Designing a minibinder against a putative lactoylglutathione lyase

The surface this binder covers is a stretch of beta strands and neighbouring loops, with a small contribution from a helix, where hydrophobic, polar and charged residues lie close together. It belongs to a putative lactoylglutathione lyase from Actinomycetota, and the sequence may be just one domain of that protein.

Target sequence: MVVSDMAAALAFYRRLGLEFGEDFGGHVEAELPGGFRLTLDSEANIHSFHPDFPKQLNGKTGRIGLAFRCESAAEVDSMFEDLVGAGYHGELKPFDAFWGQRYASVQDPDGNGVDLYAPLD

Starting binder, 88 residues: GRKLYIYIYFNYGDDDIRYVLFLEPGPDKNTAKVIFAVIRSIDDDTVEVSATFFDAVNGDLTFIEETTKTVPKSEAPILINELEERLR

A model of the two together, with the target as the first chain:
Amino acid sequence: MVVSDMAAALAFYRRLGLEFGEDFGGHVEAELPGGFRLTLDSEANIHSFHPDFPKQLNGKTGRIGLAFRCESAAEVDSMFEDLVGAGYHGELKPFDAFWGQRYASVQDPDGNGVDLYAPLD
Amino acid sequence: GRKLYIYIYFNYGDDDIRYVLFLEPGPDKNTAKVIFAVIRSIDDDTVEVSATFFDAVNGDLTFIEETTKTVPKSEAPILINELEERLR
């Protein structure tokens, strides 16, 4: 994931429970289950070796939304309120989805969609 | 720990294809159970959901099985939730 402000992105994703390693020149990694990794790369670092890299791609590229499973429906609400209270954008307030989940959506500092969910009861 | 899943959207002309990845932590940090689902619009009311199940060890995937169902768009979130619950 390309981020415009590494400190802001780290603050956001740490609130969601991700643990990041050391920052190496605008590159940071979080370990995921199964040996996968989520990487954050600063726009400045990408432009240092790819000076024509666009800041944002329009219309022709796929987008990735992330979803975090909370431990409970109540945690969906409390996590949403924590993020919005910290100044992040709330896209969808928590609601009971017809598919059996408590569901909410926020945006990260760069406008990427991040969903929060848990099974109802 | 939190379970992470990722939605990927492709906007190619009028195609509406979604990709969903579920990671269920295994007994060890380096292991997980994985579902990769492809949700493809058949028409205005219907989607095809293809789900592929893998075991992951150190990021290496081993195929387990694949299922495909055609369902109404209104039922797709229910089916996806049921697929995730199978990992538990």
């Amino acid at each position: 994931m390309v981020v415009s402000d590494m400190a802001a992105a780290l603050a956001f994703y740490r609130r969601l429970g991700l643990e990041f390693g050391e920052d190496f020149g605008g590159h940071v990694e979080a370990e995921l289950p199964g040996g996968f990794r989520l990487t954050l790369d600063s726009e400045a670092n990408i432009h240092s070796f790819h000076p024509d890299f666009p800041k944002q791609l329009n219309g022709k590229t796929g987008r990735i939304g992330l979803a975090f499973r909370c431990e409970s429906a109540a945690e969906v609400d409390s996590m949403f309120e924590d993020l919005v209270g910290a100044g992040y954008h709330g896209e969808l307030k928590p609601f009971d989805a017809f598919w059996g989940q408590r569901y909410a959506s926020v945006q990260d500092p760069d406008g990427n969609g991040v969903d929060l969910y848990a099974p109802l009861d | 720990g939190r379970k992470l899943y990722i939605y990927i959207y492709f906007n190619y002309g009028d195609d509406d294809i979604r990709y969903v990845l579920f990671l269920e932590p295994g007994p060890d940090k380096n292991t997980a159970k994985v579902i990769f689902a492809v949700i493809r619009s058949i028409d205005d009311d219907t989607v095809e959901v293809s789900a592929t199940f893998f075991d992951a060890v150190n990021g290496d995937l081993t195929f387990i099985e694949e299922t495909t169902k055609t369902v109404p768009k209104s039922e797709a979130p229910i089916l996806i939730n049921e697929l995730e619950e199978r990992l538990r």

Every structure and binding outcome here comes from computation, with nothing measured. Each candidate makes one or more swaps in the binder and is compared with the incumbent, the best design so far. The first incumbent is the starting design, which cannot be placed reliably on the target.

1. Problem: How does D43N + I64V + I78L compare with the start?
Solution: Predicted affinity is about the same, so the start remains the incumbent. The binder's helix residue L78 rests against target F98 and W99, a natural hydrophobic pairing, while its strand residues N43 and V64 find no lasting partner. That local fit brings no overall gain.

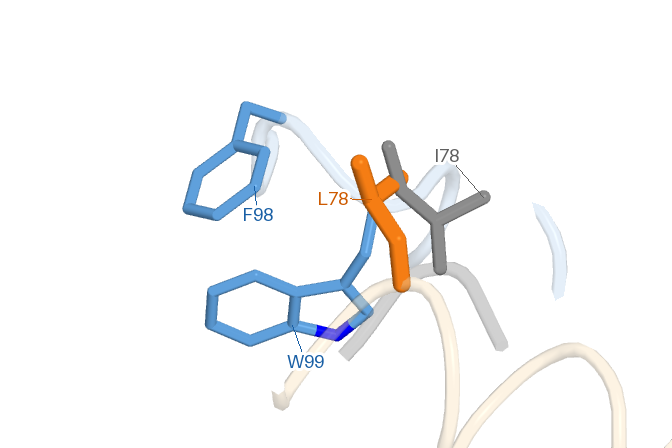
I78L near target F98 and W99, with the old side chain gray, the new one orange and target residues blue. Dashes in these pictures mark polar contacts in a single prediction; the text counts only contacts that most of the models share.

2. Problem: What does T31N do in the binder's third strand?
Solution: It leaves the prediction essentially unchanged and is not kept. The new asparagine only grazes target P33 and G34, which offer no polar side chain for its amide.

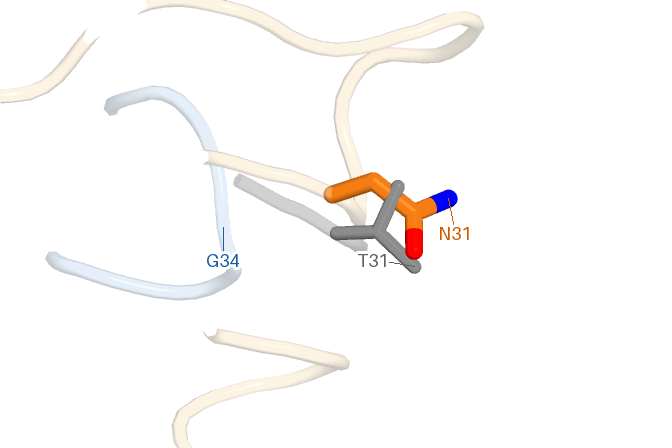
T31N beside target G34.

3. Problem: What follows from P25Y in the second strand?
Solution: This swap is expected to hurt and is dropped. Tyrosine is bulkier than proline and frees the backbone, but neither version has a dependable placement, so contacts cannot explain the decline.

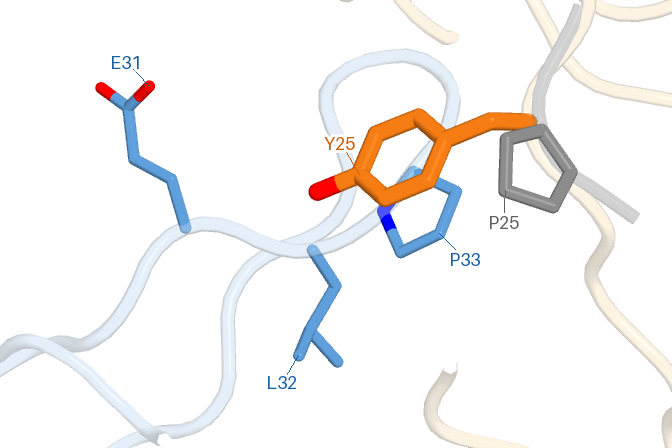
P25Y with target E31, L32 and P33.

4. Problem: How does Y9M + P25T + K29R + A56P fare?
Solution: It comes out behind in the prediction, and the start stays. Three swaps fall in strands and K29R in a loop. Proline at 56 could disturb its strand by removing a backbone hydrogen-bond donor, but with the binding position still uncertain, no cause can be assigned.

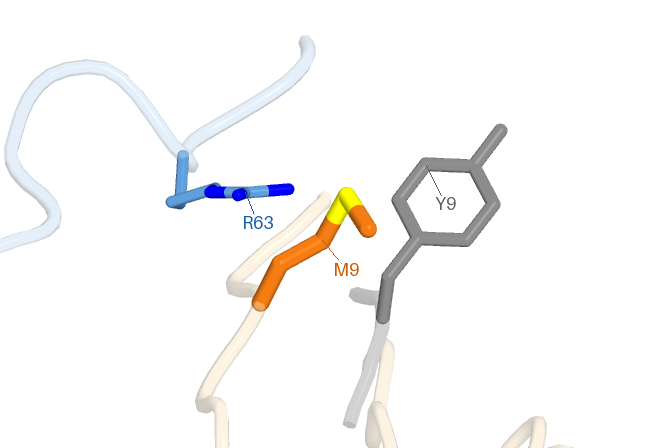
Y9M near target R63.

5. Problem: What is the effect of Y7W + V20H + G59L?
Solution: Predicted affinity is higher, making this the incumbent. The binder now has a defined placement: its loop residue L59 forms a backbone hydrogen bond with target G34 and lies against G35 and F36. Its first-strand W7 brushes target I64, G65, L66 and D115, while its H20 makes no consistent contact. Leucine supplies hydrophobic surface that glycine lacks, which may matter, though the three swaps share the credit.

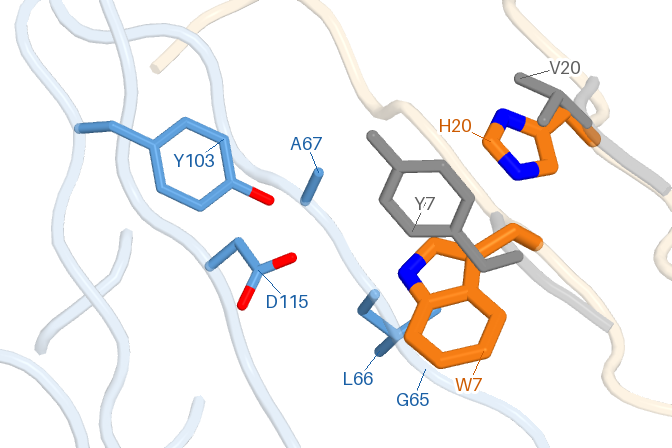
Y7W and V20H, with target G65, L66, A67, Y103 and D115.

6. Problem: What happens with F10W in the first strand?
Solution: This candidate comes out far ahead in the prediction and takes over. Phenylalanine only skims target G62, whereas tryptophan settles against target I64. Elsewhere, binder P77 leaves target F98 and binder R88 leaves target R69. The gain belongs to this one swap, perhaps because the larger ring seats the strand more firmly against a hydrophobic neighbour.

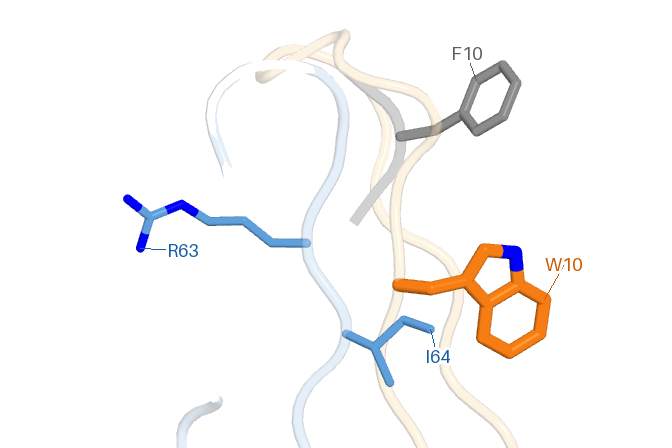
F10W near target R63 and I64, with the old binder laid onto the new pose.

7. Problem: Where does L23W + N58F + P77M land?
Solution: Predicted affinity is far lower, and the candidate is discarded. In the incumbent, strand residue L23 nestles among target L32, P33 and F36, loop residue N58 bonds through its backbone to target G34, and helix residue P77 meets target W99. The candidate has no reliable placement. All three replacements are larger, so crowding is plausible.

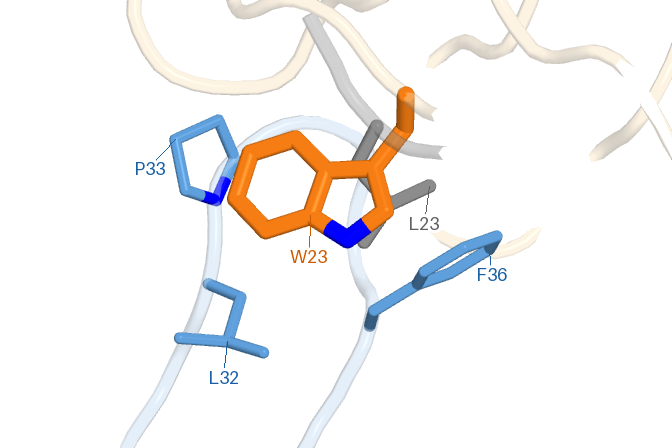
L23W with target L32, P33 and F36.

8. Problem: What does D15P + R18D + E65D + S74K bring?
Solution: The set is expected to help, and all four swaps are carried forward. Binder positions 15, in a loop, and 18 and 65, in strands, have no steady hold on the target before or after. Helix position 74 merely grazes target F98 as either serine or lysine. The contacts do not explain the gain.

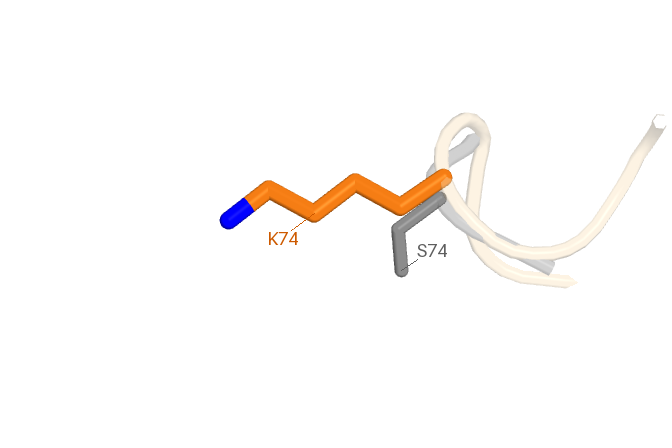
S74K, with no target residue close enough to be drawn.

9. Problem: How does the design respond to I8F + Y12T + E84W?
Solution: It falls far behind in the prediction, so the incumbent stands. Binder I8, in the first strand, normally sits against target I64 and L66, while loop residue Y12 brushes target T61 and G62. The binder's helix residue E84 forms a salt bridge with target R69 and a hydrogen bond to Y117. The candidate cannot be placed reliably, possibly because phenylalanine crowds the strand or because tryptophan cannot supply that salt bridge.

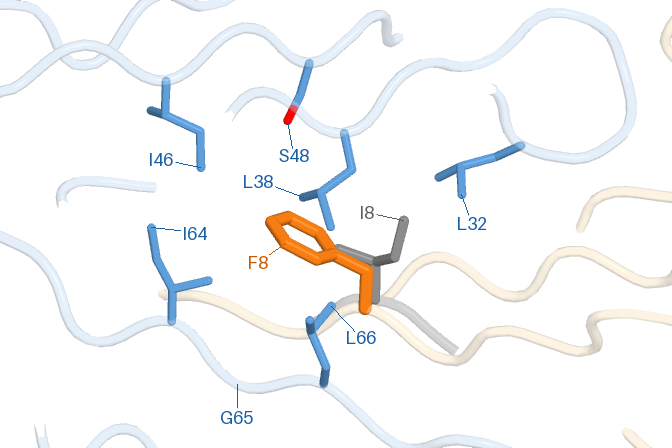
I8F among target residues including L32, I64 and L66.

10. Problem: What comes of W7Y + W10F + D18R + H20L?
Solution: These swaps are expected to hurt greatly and are not kept. Binder Y7 retains the backbone bond to target A67 but lacks the hydrogen bond W7 makes to target Y117. Binder F10 still reaches target I64, so that contact is not unique to tryptophan, and binder positions 18 and 20 stay uninvolved. The links from binder Y9 to target D115 and binder E84 to target R69 also vanish. The smaller rings may seat the strand differently.

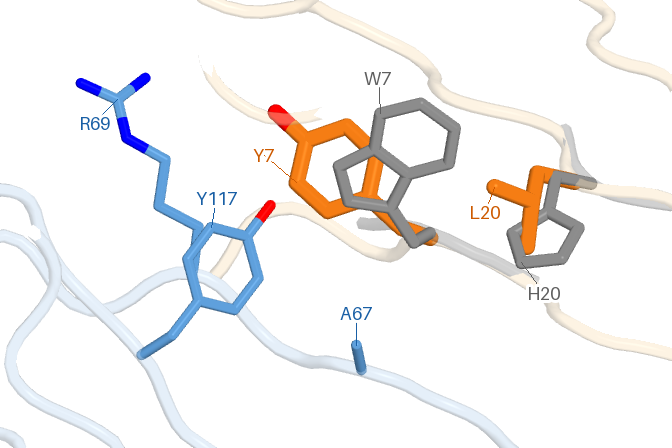
W7Y and H20L, with target A67, R69 and Y117.

11. Problem: What is the outcome of I6K + Y9F + N81T?
Solution: Predicted affinity is much lower, and the incumbent holds. Binder position 6 trades hydrophobic contact with target F68 for a backbone bond to A67. Binder Y9 bonds to target G65 by its backbone and also to D115, whereas F9, lacking the hydroxyl, lies against target I64 instead. Together these moves suggest that the first strand has slipped. In the binder's helix, T81 loses the hydrogen bonds N81 makes to target Q101 and the backbone of W99.

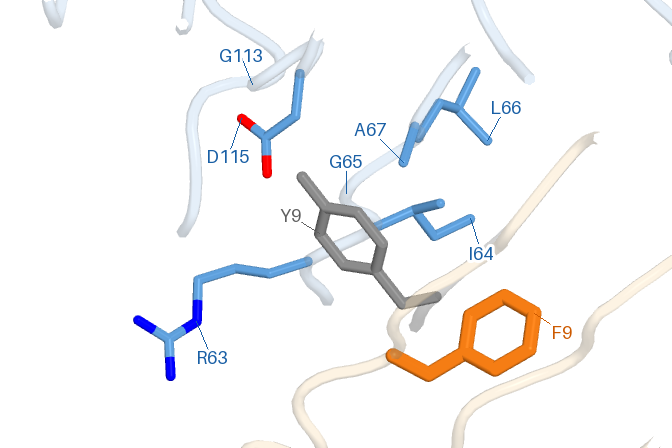
Y9F with target residues including I64, G65, L66 and D115.

12. Problem: What does Y12T do alone?
Solution: The prediction is about level, so Y12 stays. Either side chain makes only glancing contact with target T61 and G62. This loop position evidently does not need a ring, which points to I8F, E84W or both as the main trouble in candidate 9.

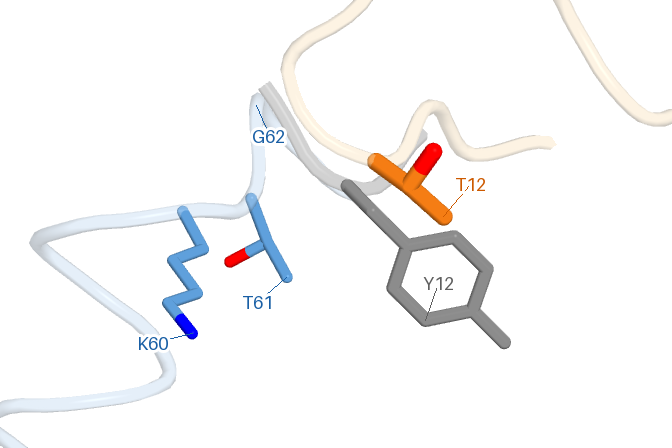
Y12T beside target K60, T61 and G62.

13. Problem: How does W7Y + W10F + D43S + E84Q perform?
Solution: It comes out far behind in the prediction and is set aside. Binder Y7 keeps its backbone bond to target A67 but loses Y117, binder F10 still meets target I64, and binder position 43 remains out of contact. The binder's neutral Q84 hydrogen-bonds to target Q101 and Y117 but gives up the salt bridge with R69. As in candidate 10, binder Y9 loses target D115, which suggests that the shared tryptophan replacements unsettle the strand.

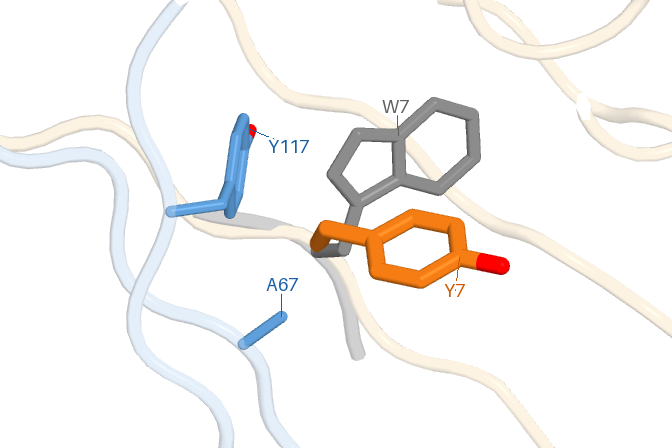
W7Y with target A67 and Y117.

14. Problem: What results from Y5L + Y9E + I78N?
Solution: A large drop in affinity is predicted, so the incumbent remains. Its Y5 pairs with the backbone of target R69 and rests against that residue, its Y9 bonds to target G65 and D115, and its I78 covers target F98 and W99. The candidate has no dependable placement. Glutamate could repel target D115, and polar asparagine is a poor match for the aromatic pair.

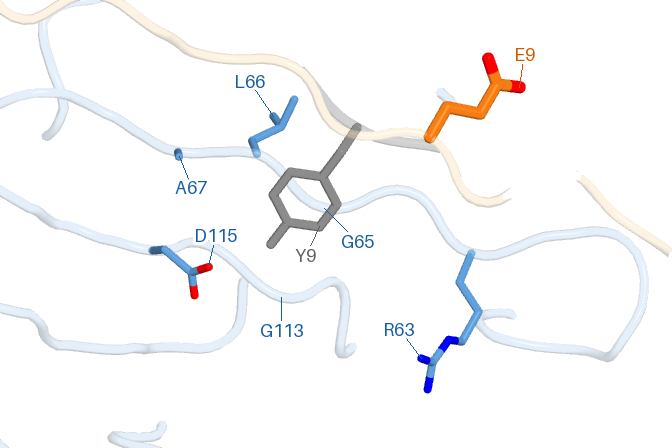
Y9E with target residues including G65, L66 and D115.

15. Problem: How does R2K + L21Q + K29M measure up?
Solution: The combination is expected to hurt badly and is dropped. In the incumbent's loops, R2 leans on target E71 and forms a salt bridge with E75, while K29 forms one with target E31. Its strand residue L21 touches target F36. The candidate's position on the target becomes uncertain. R2K preserves charge, so the lost charge at 29 and the added polarity at 21 are reasonable suspects, though neither is isolated.

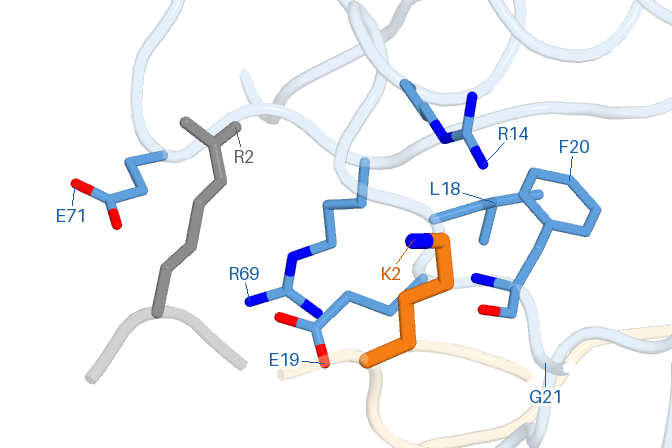
R2K near target L18, E19, R69 and E71, with the variant laid onto the earlier design's pose.

16. Problem: What changes with I6Q + Y9T + L21M + N58D?
Solution: Predicted affinity is far lower, and none of the swaps is kept. Binder M21 still meets target F36, and binder D58 keeps the backbone bond to target G34. The first strand, however, loosens: Q6 leaves target F68 and only brushes A67, T9 loses target G65, L66 and D115, and Y5 loses its backbone bond to target R69. As in candidate 11, changing binder positions 6 and 9 seems to disrupt strand pairing.

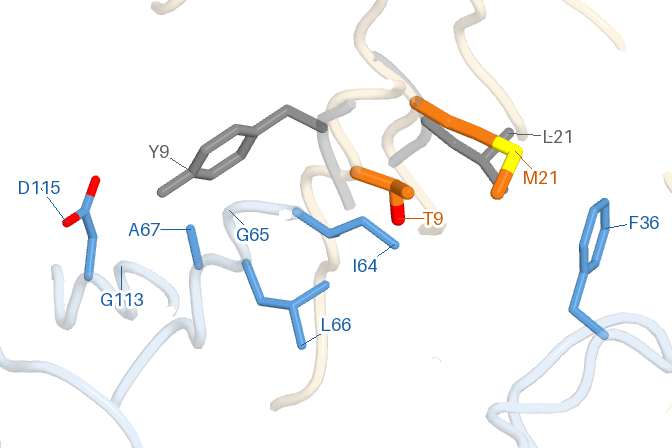
Y9T and L21M, with target residues including F36, G65, L66 and D115.

17. Problem: What do the loop swaps R2G + N30D + L59I do?
Solution: They come out far behind in the prediction, leaving the incumbent in place. Binder I59 keeps leucine's contacts with target G34, G35 and F36, and binder position 30 only skims G34 and G35 either way. The clearest difference is at binder position 2, where glycine hardly reaches target E71 and cannot pair with E75. That lost salt bridge may account for much of the decline.

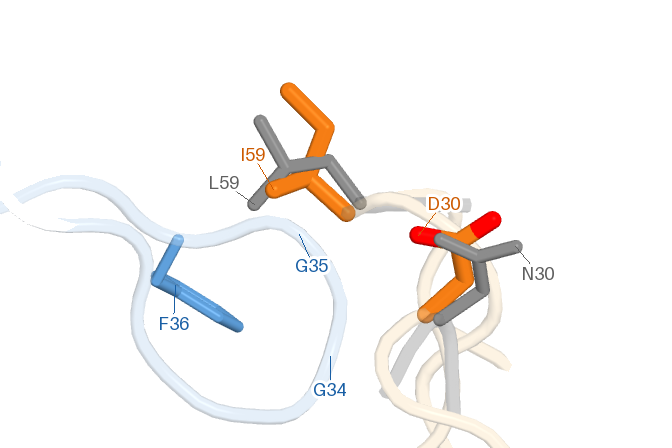
L59I and N30D, with target G34, G35 and F36.

18. Problem: What is the verdict on R2A + Y5Q + L59H?
Solution: Predicted affinity is much lower, so the incumbent stays. Binder A2 gains a backbone hydrogen bond to target E71 but loses the salt bridge with E75. Binder Q5 keeps its strand pairing and adds a hydrogen bond to target R69. Binder H59 keeps leucine's partners, yet target F36 loses binder L21 and V34 while gaining A56. The new hydrogen bonds apparently cannot offset the missing charge, the missing ring or the rearranged hydrophobic cluster.

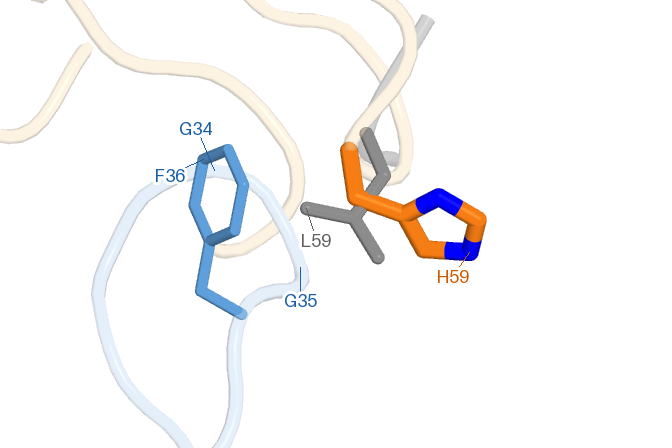
L59H with target G34, G35 and F36.

The best design overall is candidate 8, which carries Y7W + F10W + D15P + R18D + V20H + G59L + E65D + S74K. It comes out far ahead of the start in the prediction, with a confidently modelled interface.

Final binder: GRKLYIWIYWNYGDPDIDYHLFLEPGPDKNTAKVIFAVIRSIDDDTVEVSATFFDAVNLDLTFIDETTKTVPKKEAPILINELEERLR

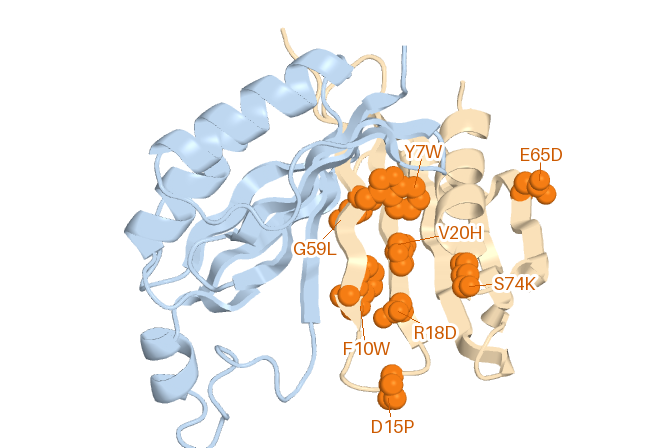
The whole final complex, with the target pale blue, the binder pale orange and side chains that differ from the start as orange spheres.

What does this target want from a binder? The predictions favor a strand running antiparallel to its own, with binder Y5, W7, Y9, N11 and G13 bonded through the backbone to target R69, A67, G65, R63 and T61. Along it, they favor compact hydrophobic residues at binder 6 and 8, against target F68, I64 and L66, and aromatic hydrogen-bond donors at 7 and 9, for target Y117 and D115. Tryptophan at binder 10, beside target I64, is the only swap that gives a predicted gain by itself, so the other preferences are less certain.

Around that strand, the models favor aliphatic side chains at binder 21, 23, 34, 59 and 61 to surround target F36, and nonpolar ones at binder 77 and 78 for the target's F98 and W99 loop. Binder N81 supplies an amide for target Q101, and binder R2, K29 and E84 provide opposite charges for target E75, E31 and R69. The predictions argue against losing those charges, adding bulk at binder 8 or 23, shrinking the rings at 7 and 10, or putting polar residues into the hydrophobic contacts.